Antibody mutations at a helix and strand of a Gordonia soli helicase

The target was a helicase from Gordonia soli, or possibly one domain of it, and the binder was an antibody Fv.

Target sequence: MRELEARATEAALAGKRVAWFAPTLEIAARSLDEILDHLRASQVVRIRRSTSPRVEVIGGGSIAFASTRNPDAERGRSYDVACIDRADLIDEGRKRSIRFTVMAGEVHERRVAA

Starting design: VH: EVKLHQSGAELVNPGASVKISCKAPGYLFRNGTFEWVKQRPGHGLEWIGEINVRRGKTNYNEKFKDKATFTADTSSNTAYMQLSSLTSDDSAVYYCAKDLFEYWGQGTTVTVSS VL: DIELTQSPSSMYASLGERVTITCKASQDISSHLNWFQQKPGKSPKTLIYHASNLADGVPSRFSGSGSGQDYSLIISSLEFEDMGIYYCLQLLEQPFTFGGGTKLELK

The site ran from a helical face bearing the acidic Asp33 and Asp37, past Ala41, Ser42 and Val44, into a strand formed by Val45, Arg46, Ile47 and Arg48. Arg49 followed in a loop, and Glu56 lay on another strand. It thus offered negative charge on one side, positive charge on the other and nonpolar side chains between them.

Binder residues carry H: for the heavy chain or L: for the light chain, and residues without a prefix belong to the target. Numbering is sequential along each chain and follows no antibody scheme. All structures and changes in binding came from computation, with nothing measured. Each trial was built on and compared with the best design so far, called the reference, which at first was the starting design.

Trial 1. L:F96W was predicted to be tolerated, leaving binding about the same. L:Phe96, in CDR-L3, had made no lasting contact, whereas the larger indole of tryptophan reached Ala41. Elsewhere, H:Arg30 gained a salt bridge with Glu26. These additions brought no clear benefit, and the starting design remained the reference.

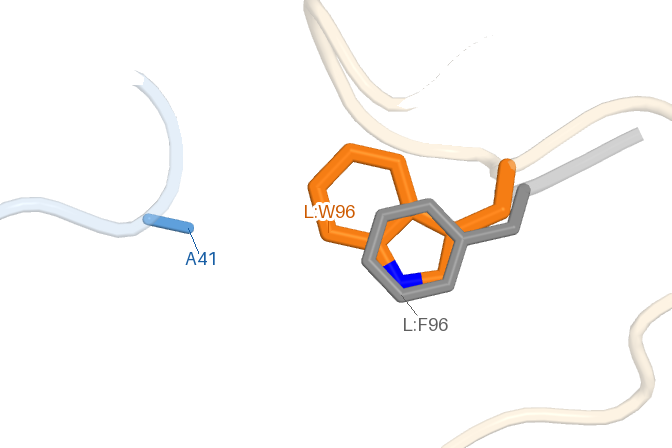
L:F96W beside Ala41, with the old side chain in gray, the new one in orange and the target in blue. The close-ups each come from a single predicted structure, whose polar contacts are dashed; the text goes by what most predictions agree on, which may be fewer bonds.

Trial 2. H:L100V came out behind in the prediction and was dropped. The CDR-H3 leucine had rested on Val44 and Ile47, while valine, one carbon shorter, only grazed those residues and Val45. In this setting the lost nonpolar packing probably outweighed a new backbone hydrogen bond between H:Asn31 and Arg49.

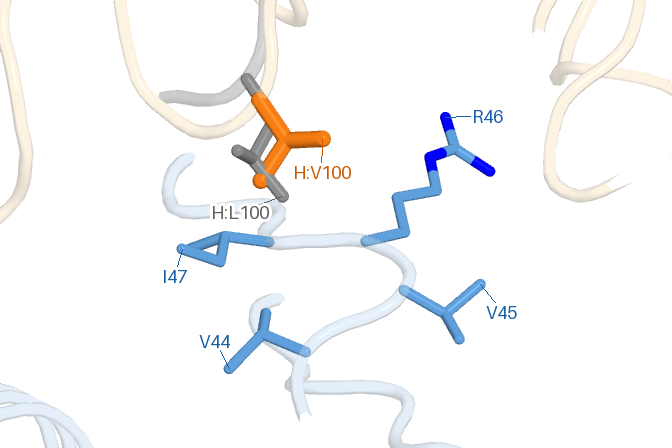
H:L100V with Val44, Val45, Arg46 and Ile47.

Trial 3. Together, H:G32S, H:R55Y, H:L100Y and L:H32E were predicted to be severely damaging. The variant could not be placed on the target with confidence, so only the old contacts offered clues. H:Arg55 had formed a salt bridge with Asp37, which tyrosine cannot do, and H:Leu100 had covered Val44 and Ile47. L:His32 had hydrogen-bonded to the Ser42 backbone, and H:Gly32 had just brushed Arg49. No single mutation could be blamed.

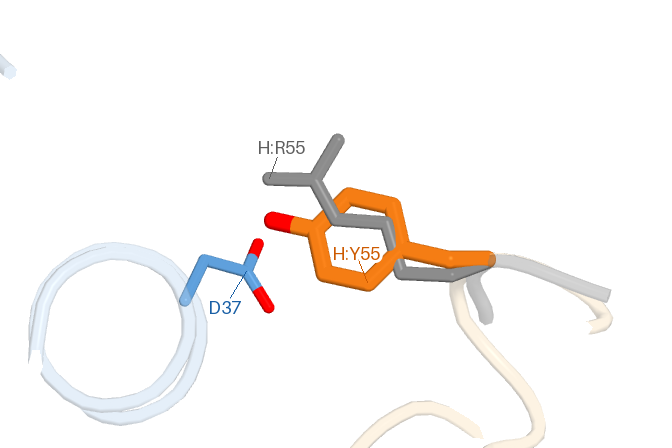
H:R55Y near Asp37, with the variant laid onto the reference pose.

Trial 4. L:H50V fell far behind in the prediction. L:His50, in CDR-L2, had lain against Val45, and with valine there the model found no reliable binding arrangement. Valine might seem a natural partner for another valine, but its short, branched side chain probably could not replace the reach and flat face of the histidine ring.

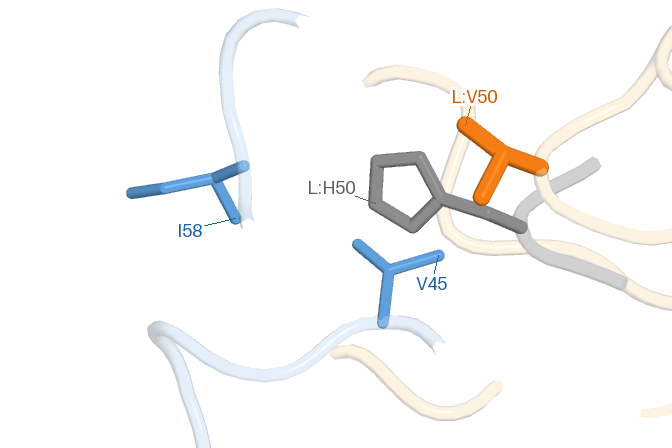
L:H50V with Val45 and Ile58.

Trial 5. For H:D99W, the predicted damage was also large, and no trustworthy complex emerged. H:Asp99, in CDR-H3, had packed against Ile47 and Arg49 and formed a salt bridge with the latter. Tryptophan removed the negative charge and added much bulk, either of which could have disturbed this part of the interface.

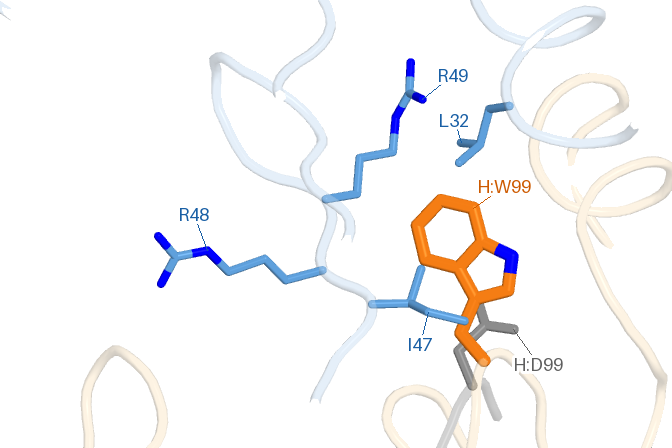
H:D99W among Leu32, Ile47, Arg48 and Arg49.

Trial 6. H:N52R was predicted to be advantageous and became the new reference. Neither the asparagine nor the arginine at this CDR-H2 position touched the target consistently. Elsewhere, H:Tyr27 gained packing against Arg49, while H:Arg55 lost its salt bridge with Asp37. Extra positive charge may have suited the acidic helix, but the contacts did not explain the gain.

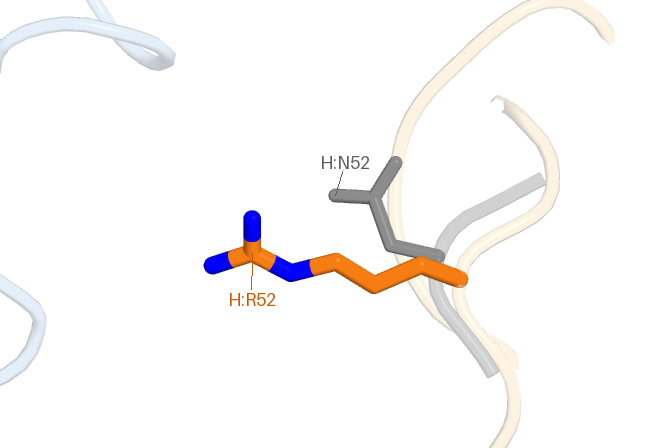
H:N52R, with no target residue close enough to be drawn.

Trial 7. The combination of H:N31D, H:R54L and L:Y49I came out far behind in the prediction, without a dependable pose. H:Asn31 had hydrogen-bonded to Asp33, which an aspartate would tend to repel, and H:Arg54 had paired with Asp37, which leucine cannot do. The framework residue L:Tyr49 had covered Val45, Arg46 and Glu56 and hydrogen-bonded to that glutamate, whereas isoleucine has neither ring nor hydroxyl. Any of these changes could have contributed.

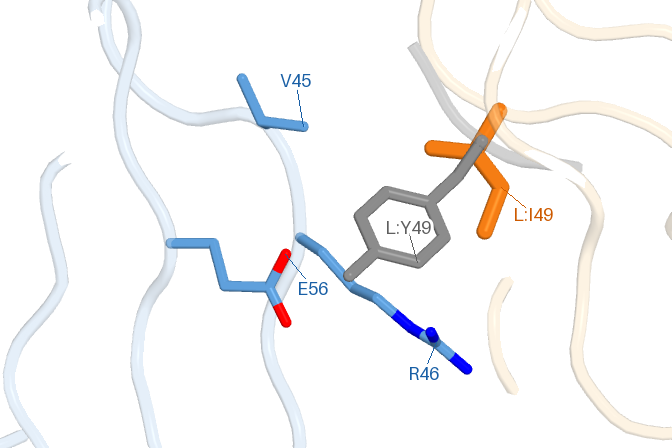
L:Y49I with Val45, Arg46 and Glu56.

Trial 8. H:D99E was predicted to be damaging, so the reference stood. Glutamate kept both the packing against Ile47 and Arg49 and the salt bridge with Arg49, leaving no lost contact to account for the result. Its extra methylene may have fitted less comfortably among the neighbours it had in this design.

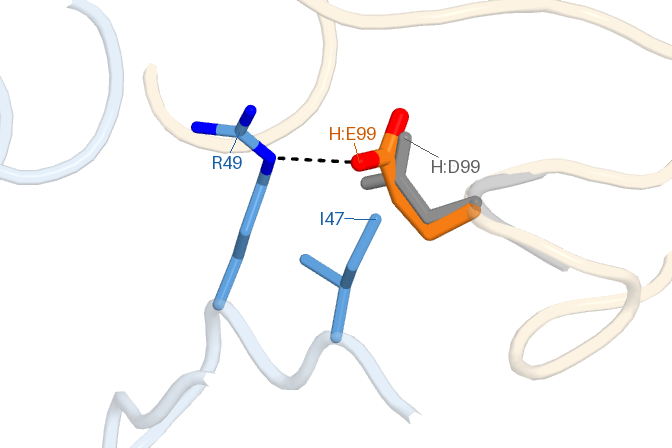
H:D99E with Ile47 and Arg49.

Trial 9. A variant with H:D99F, H:Y103D, L:H32L and L:Y49D came out behind in the prediction. The binder shifted, and H:Phe99 settled on Leu36, Arg40 and Ala41, away from the aspartate's former partners. H:Asp103 lost the tyrosine's hydrogen bonds to Arg49 and Ser50, L:Asp49 only skimmed Val45 and Arg46, and L:Leu32 kept the packing on Ser42. H:Arg52 now reached the backbone of Asp37 and Leu39, but H:Glu102 lost its salt bridge with Arg46. New contacts on the helical side apparently did not repay the losses along the strand.

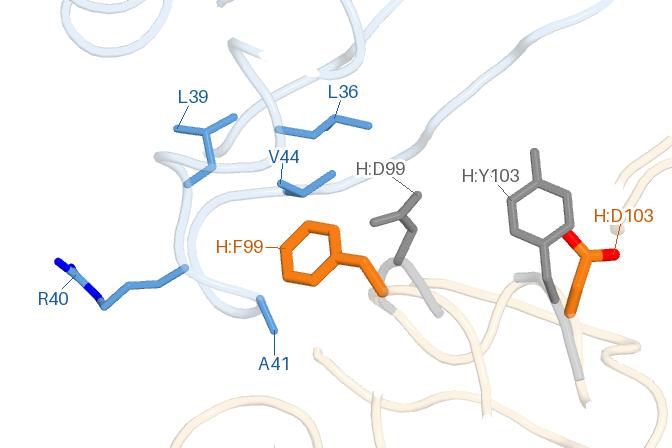
H:D99F and H:Y103D with Leu36, Leu39, Arg40, Ala41 and Val44, the old binder laid onto the new pose.

Trial 10. The prediction marked H:Y27L, H:R54Y, H:K98R and H:D99F as jointly damaging. H:Phe99 still packed against Ile47 and Arg49 but could form no salt bridge, and H:Tyr54 gave up the one with Asp37. H:Leu27 touched Glu26 in place of Arg49, and H:Arg98 made no lasting contact where the lysine had sat near the like charge of Arg49. Although H:Arg52 picked up Asp37, and H:Leu28 and H:Phe29 gained contacts with Arg49, the lost charge pairs plausibly mattered more.

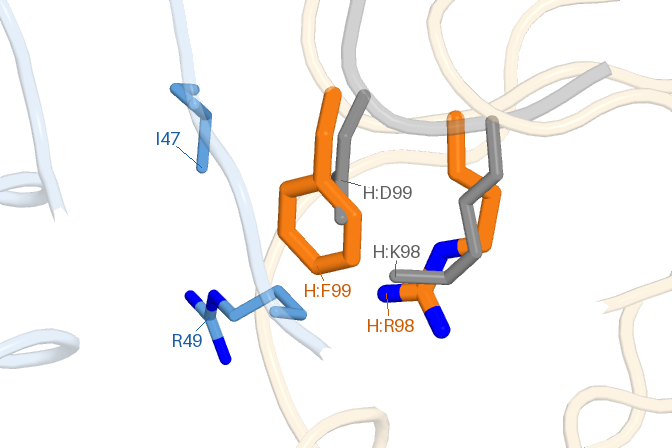
H:D99F and H:K98R with Ile47 and Arg49.

Trial 11. H:L28E, H:K98A, H:D99E and L:H50V together landed far behind in the prediction, with no credible complex. H:Leu28 had packed against Arg49, H:Asp99 had paired with it, and H:Lys98 had placed a positive charge close by. Making these surroundings more acidic might seem to suit an arginine. However, the set also removed the L:His50 ring from Val45, and that mutation alone had been severely damaging in trial 4.

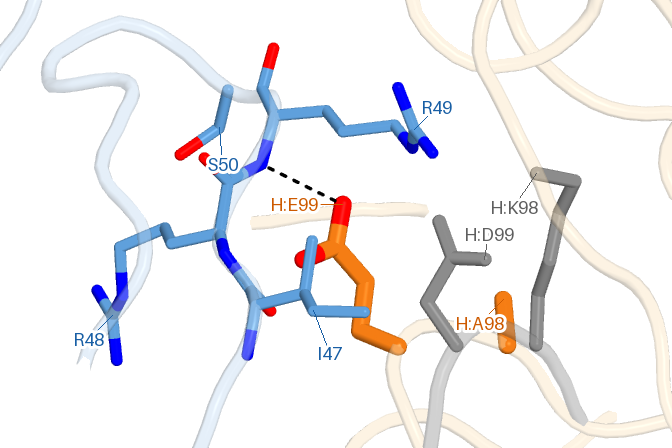
H:D99E and H:K98A with Ile47, Arg48, Arg49 and Ser50.

Trial 12. H:N31S, H:T33I and H:E102D came out ahead in the prediction, and all were carried into the new reference. In CDR-H1, H:Ser31 stayed against Asp33 without the asparagine's hydrogen bond, while H:Ile33 reached Leu36 where threonine had made no stable contact. In CDR-H3, H:Asp102 exchanged the salt bridge with Arg46 for a hydrogen bond to the Ile47 backbone. H:Tyr27 and H:Leu28 moved their packing from Arg49 to Glu26 and Leu25, respectively, with H:Leu28 gaining a backbone hydrogen bond to Arg49. The new nonpolar contact with Leu36 may have helped, but its share was not isolated.

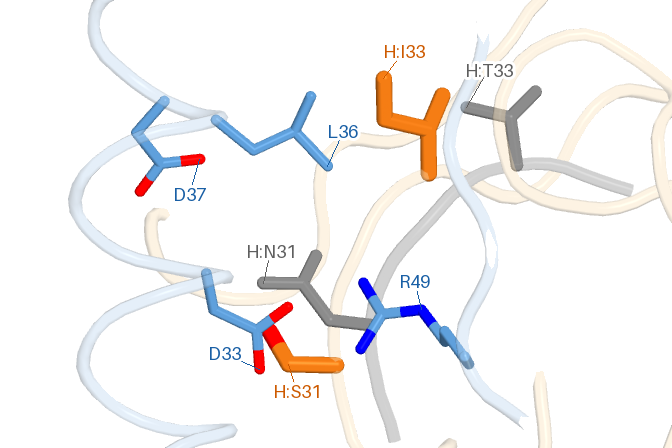
H:N31S and H:T33I with Asp33, Leu36, Asp37 and Arg49.

Trial 13. Adding H:D99E, H:L100V, L:H32N and L:F96W was predicted to be advantageous, and this variant became the reference. H:Glu99 preserved the contacts with Ile47 and Arg49. H:Val100 kept Val44 but released Ala41 and Ile47, and L:Asn32 left Ser42 and only brushed Ile58. L:Trp96 covered both Ala41 and Ser42, where phenylalanine had touched only Ala41. H:Arg30 also gained a salt bridge with Asp33, and H:Tyr27 returned to Arg49. Alone, in earlier references, both heavy-chain mutations had been damaging and L:F96W merely tolerated. Perhaps the smaller neighbours made room for tryptophan, although the different background could also have mattered.

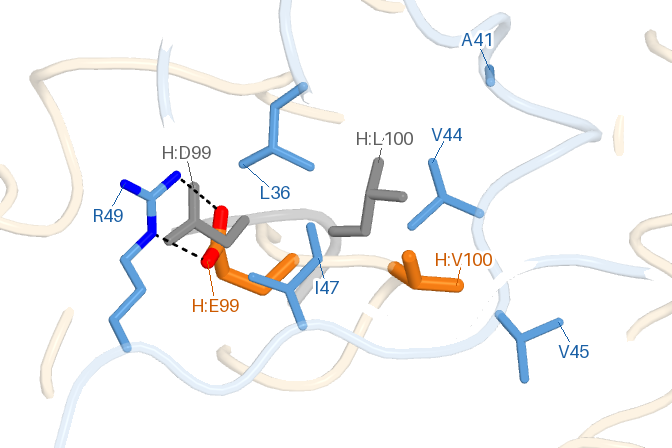
H:D99E and H:L100V with Leu36, Ala41, Val44, Val45, Ile47 and Arg49.

Trial 14. H:R55Y, L:Y49I and L:A55S were predicted to be highly damaging as a group, and the binder's position became uncertain. In the reference, H:Arg55 had again paired with Asp37, L:Tyr49 had covered Val45 and Arg46 while hydrogen-bonding to Glu56, and L:Ala55 had lightly touched Arg46. Removing a charge on the helical side and a ring on the strand side probably loosened both ends of the interface.

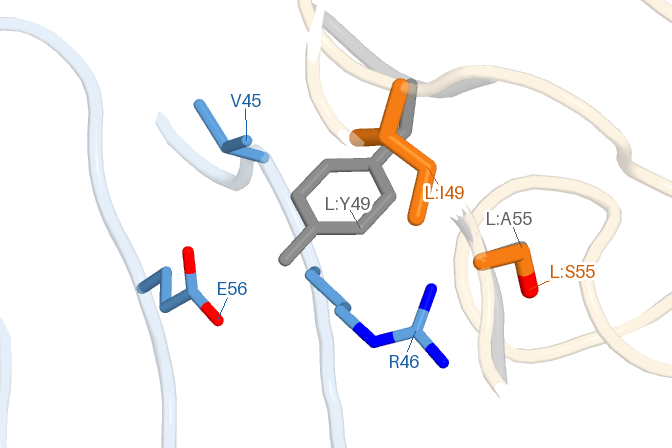
L:Y49I and L:A55S with Val45, Arg46 and Glu56, the variant laid onto the reference pose.

Trial 15. With H:S31N, H:I33T, H:R52N and L:W96Y, the design came out far behind in the prediction and had no convincing pose. By this stage H:Ser31 had been hydrogen-bonding to Asp33 and Arg49, and H:Arg52 to the backbone of Leu36, Asp37 and Leu39. H:Ile33 had packed against Ala41, and L:Trp96 against Ala41 and Ser42. The heavy-chain mutations simply restored starting residues, suggesting that the interface had come to rely on their replacements, on the tryptophan, or on both.

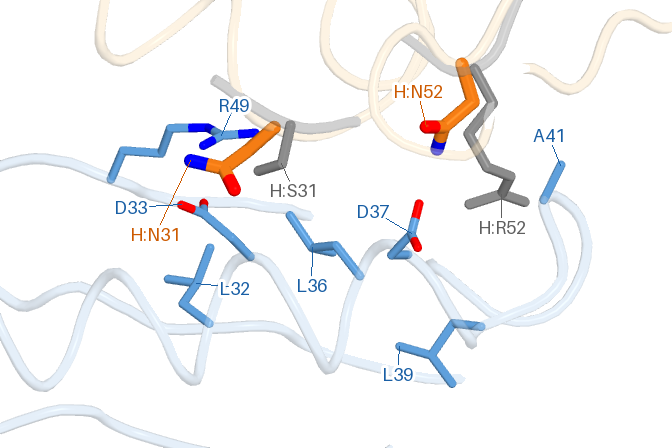
H:S31N and H:R52N with Asp33, Leu36, Asp37, Leu39 and Arg49, the variant laid onto the reference pose.

Trial 16. The single mutation H:L28T was predicted to be severely damaging, leaving no reliable placement. H:Leu28 had made only glancing contact with Arg49, too little to explain so large an effect. A polar, beta-branched threonine may have altered the shape of CDR-H1, whose other residues engaged Asp33 and Arg49.

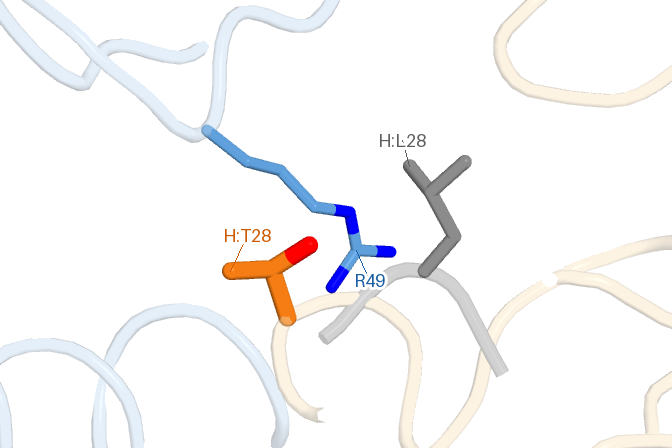
H:L28T near Arg49, with the variant laid onto the reference pose.

Trial 17. H:Y27K, H:R30L, L:L91E and L:L92F put the design far behind in the prediction, again without a secure pose. H:Tyr27 had packed against Arg49 and formed a backbone hydrogen bond with it, so lysine risked repulsion there. Leucine at H:30 relieved a like-charge approach to Arg49 but sacrificed the salt bridge with Asp33. Both CDR-L3 leucines had only grazed Ser42, and their part in the result was unclear.

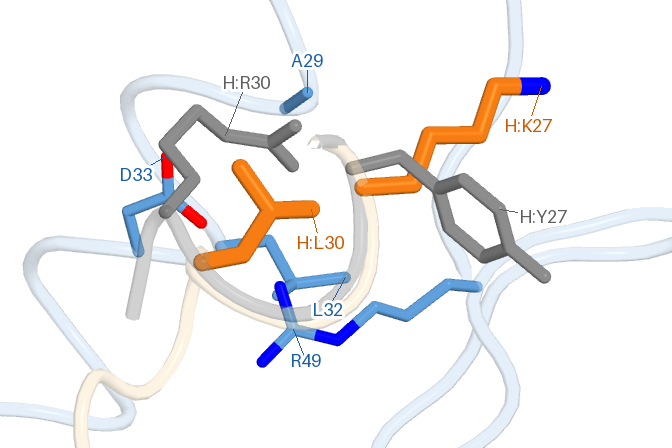
H:R30L and H:Y27K with Ala29, Leu32, Asp33 and Arg49, the variant laid onto the reference pose.

Trial 18. Heavy damage was predicted for H:R30H, H:R54S and L:Y49E, and the complex could not be modelled with confidence. H:Arg30 and H:Arg54 had formed salt bridges with Asp33 and Asp37, respectively, which a mostly neutral histidine and a short serine were unlikely to replace. Glutamate at L:49 might have attracted Arg46, but it removed the ring over Val45 and put a negative charge where tyrosine had hydrogen-bonded to Glu56.

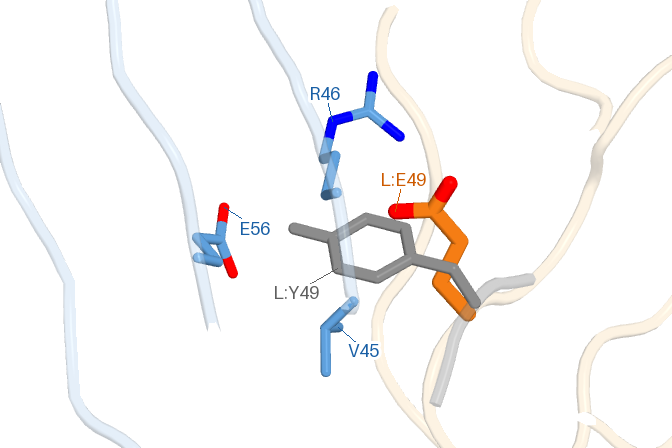
L:Y49E with Val45, Arg46 and Glu56, the variant laid onto the reference pose.

The best design overall was the reference from trial 13, which came out far ahead of the start in the prediction and had a confidently modelled interface. It carried H:N31S, H:T33I, H:N52R, H:D99E, H:L100V, H:E102D, L:H32N and L:F96W.

Final design: VH: EVKLHQSGAELVNPGASVKISCKAPGYLFRSGIFEWVKQRPGHGLEWIGEIRVRRGKTNYNEKFKDKATFTADTSSNTAYMQLSSLTSDDSAVYYCAKEVFDYWGQGTTVTVSS VL: DIELTQSPSSMYASLGERVTITCKASQDISSNLNWFQQKPGKSPKTLIYHASNLADGVPSRFSGSGSGQDYSLIISSLEFEDMGIYYCLQLLEQPWTFGGGTKLELK

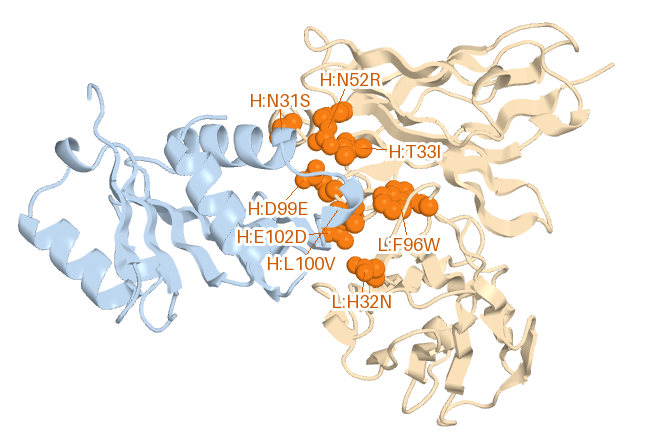
The whole final complex, with the target in pale blue, the binder in pale orange and side chains that differ from the start as orange spheres.

The predictions favored a binder that matched each side of the site with the opposite charge. On the acidic helix, this meant arginines at H:30, H:54 and H:55 for Asp33 and Asp37, another at H:52 for the backbone around Asp37, and a small hydrogen-bonding serine at H:31. On the basic side, it meant a carboxylate at H:99 for Arg49, with aspartates at H:102 and L:56 for Arg46, the latter also reaching Arg48.

Between the charges, the favored design placed H:Ile33 and L:Trp96 on Ala41, H:Val100 on Val44, the rings of L:Tyr49 and L:His50 on Val45, and H:Tyr27 on Arg49. The preferred side-chain lengths at H:99 and H:100 depended on the rest of the design, so these positions were best judged together with their neighbours.

The clearest things to avoid, each predicted to be severely damaging on its own, were valine at L:50, tryptophan at H:99 and threonine at H:28. Every variant that replaced L:Tyr49, removed a helix-facing arginine or put an aromatic residue at H:99 also came out behind, although most of that evidence came from combined mutations.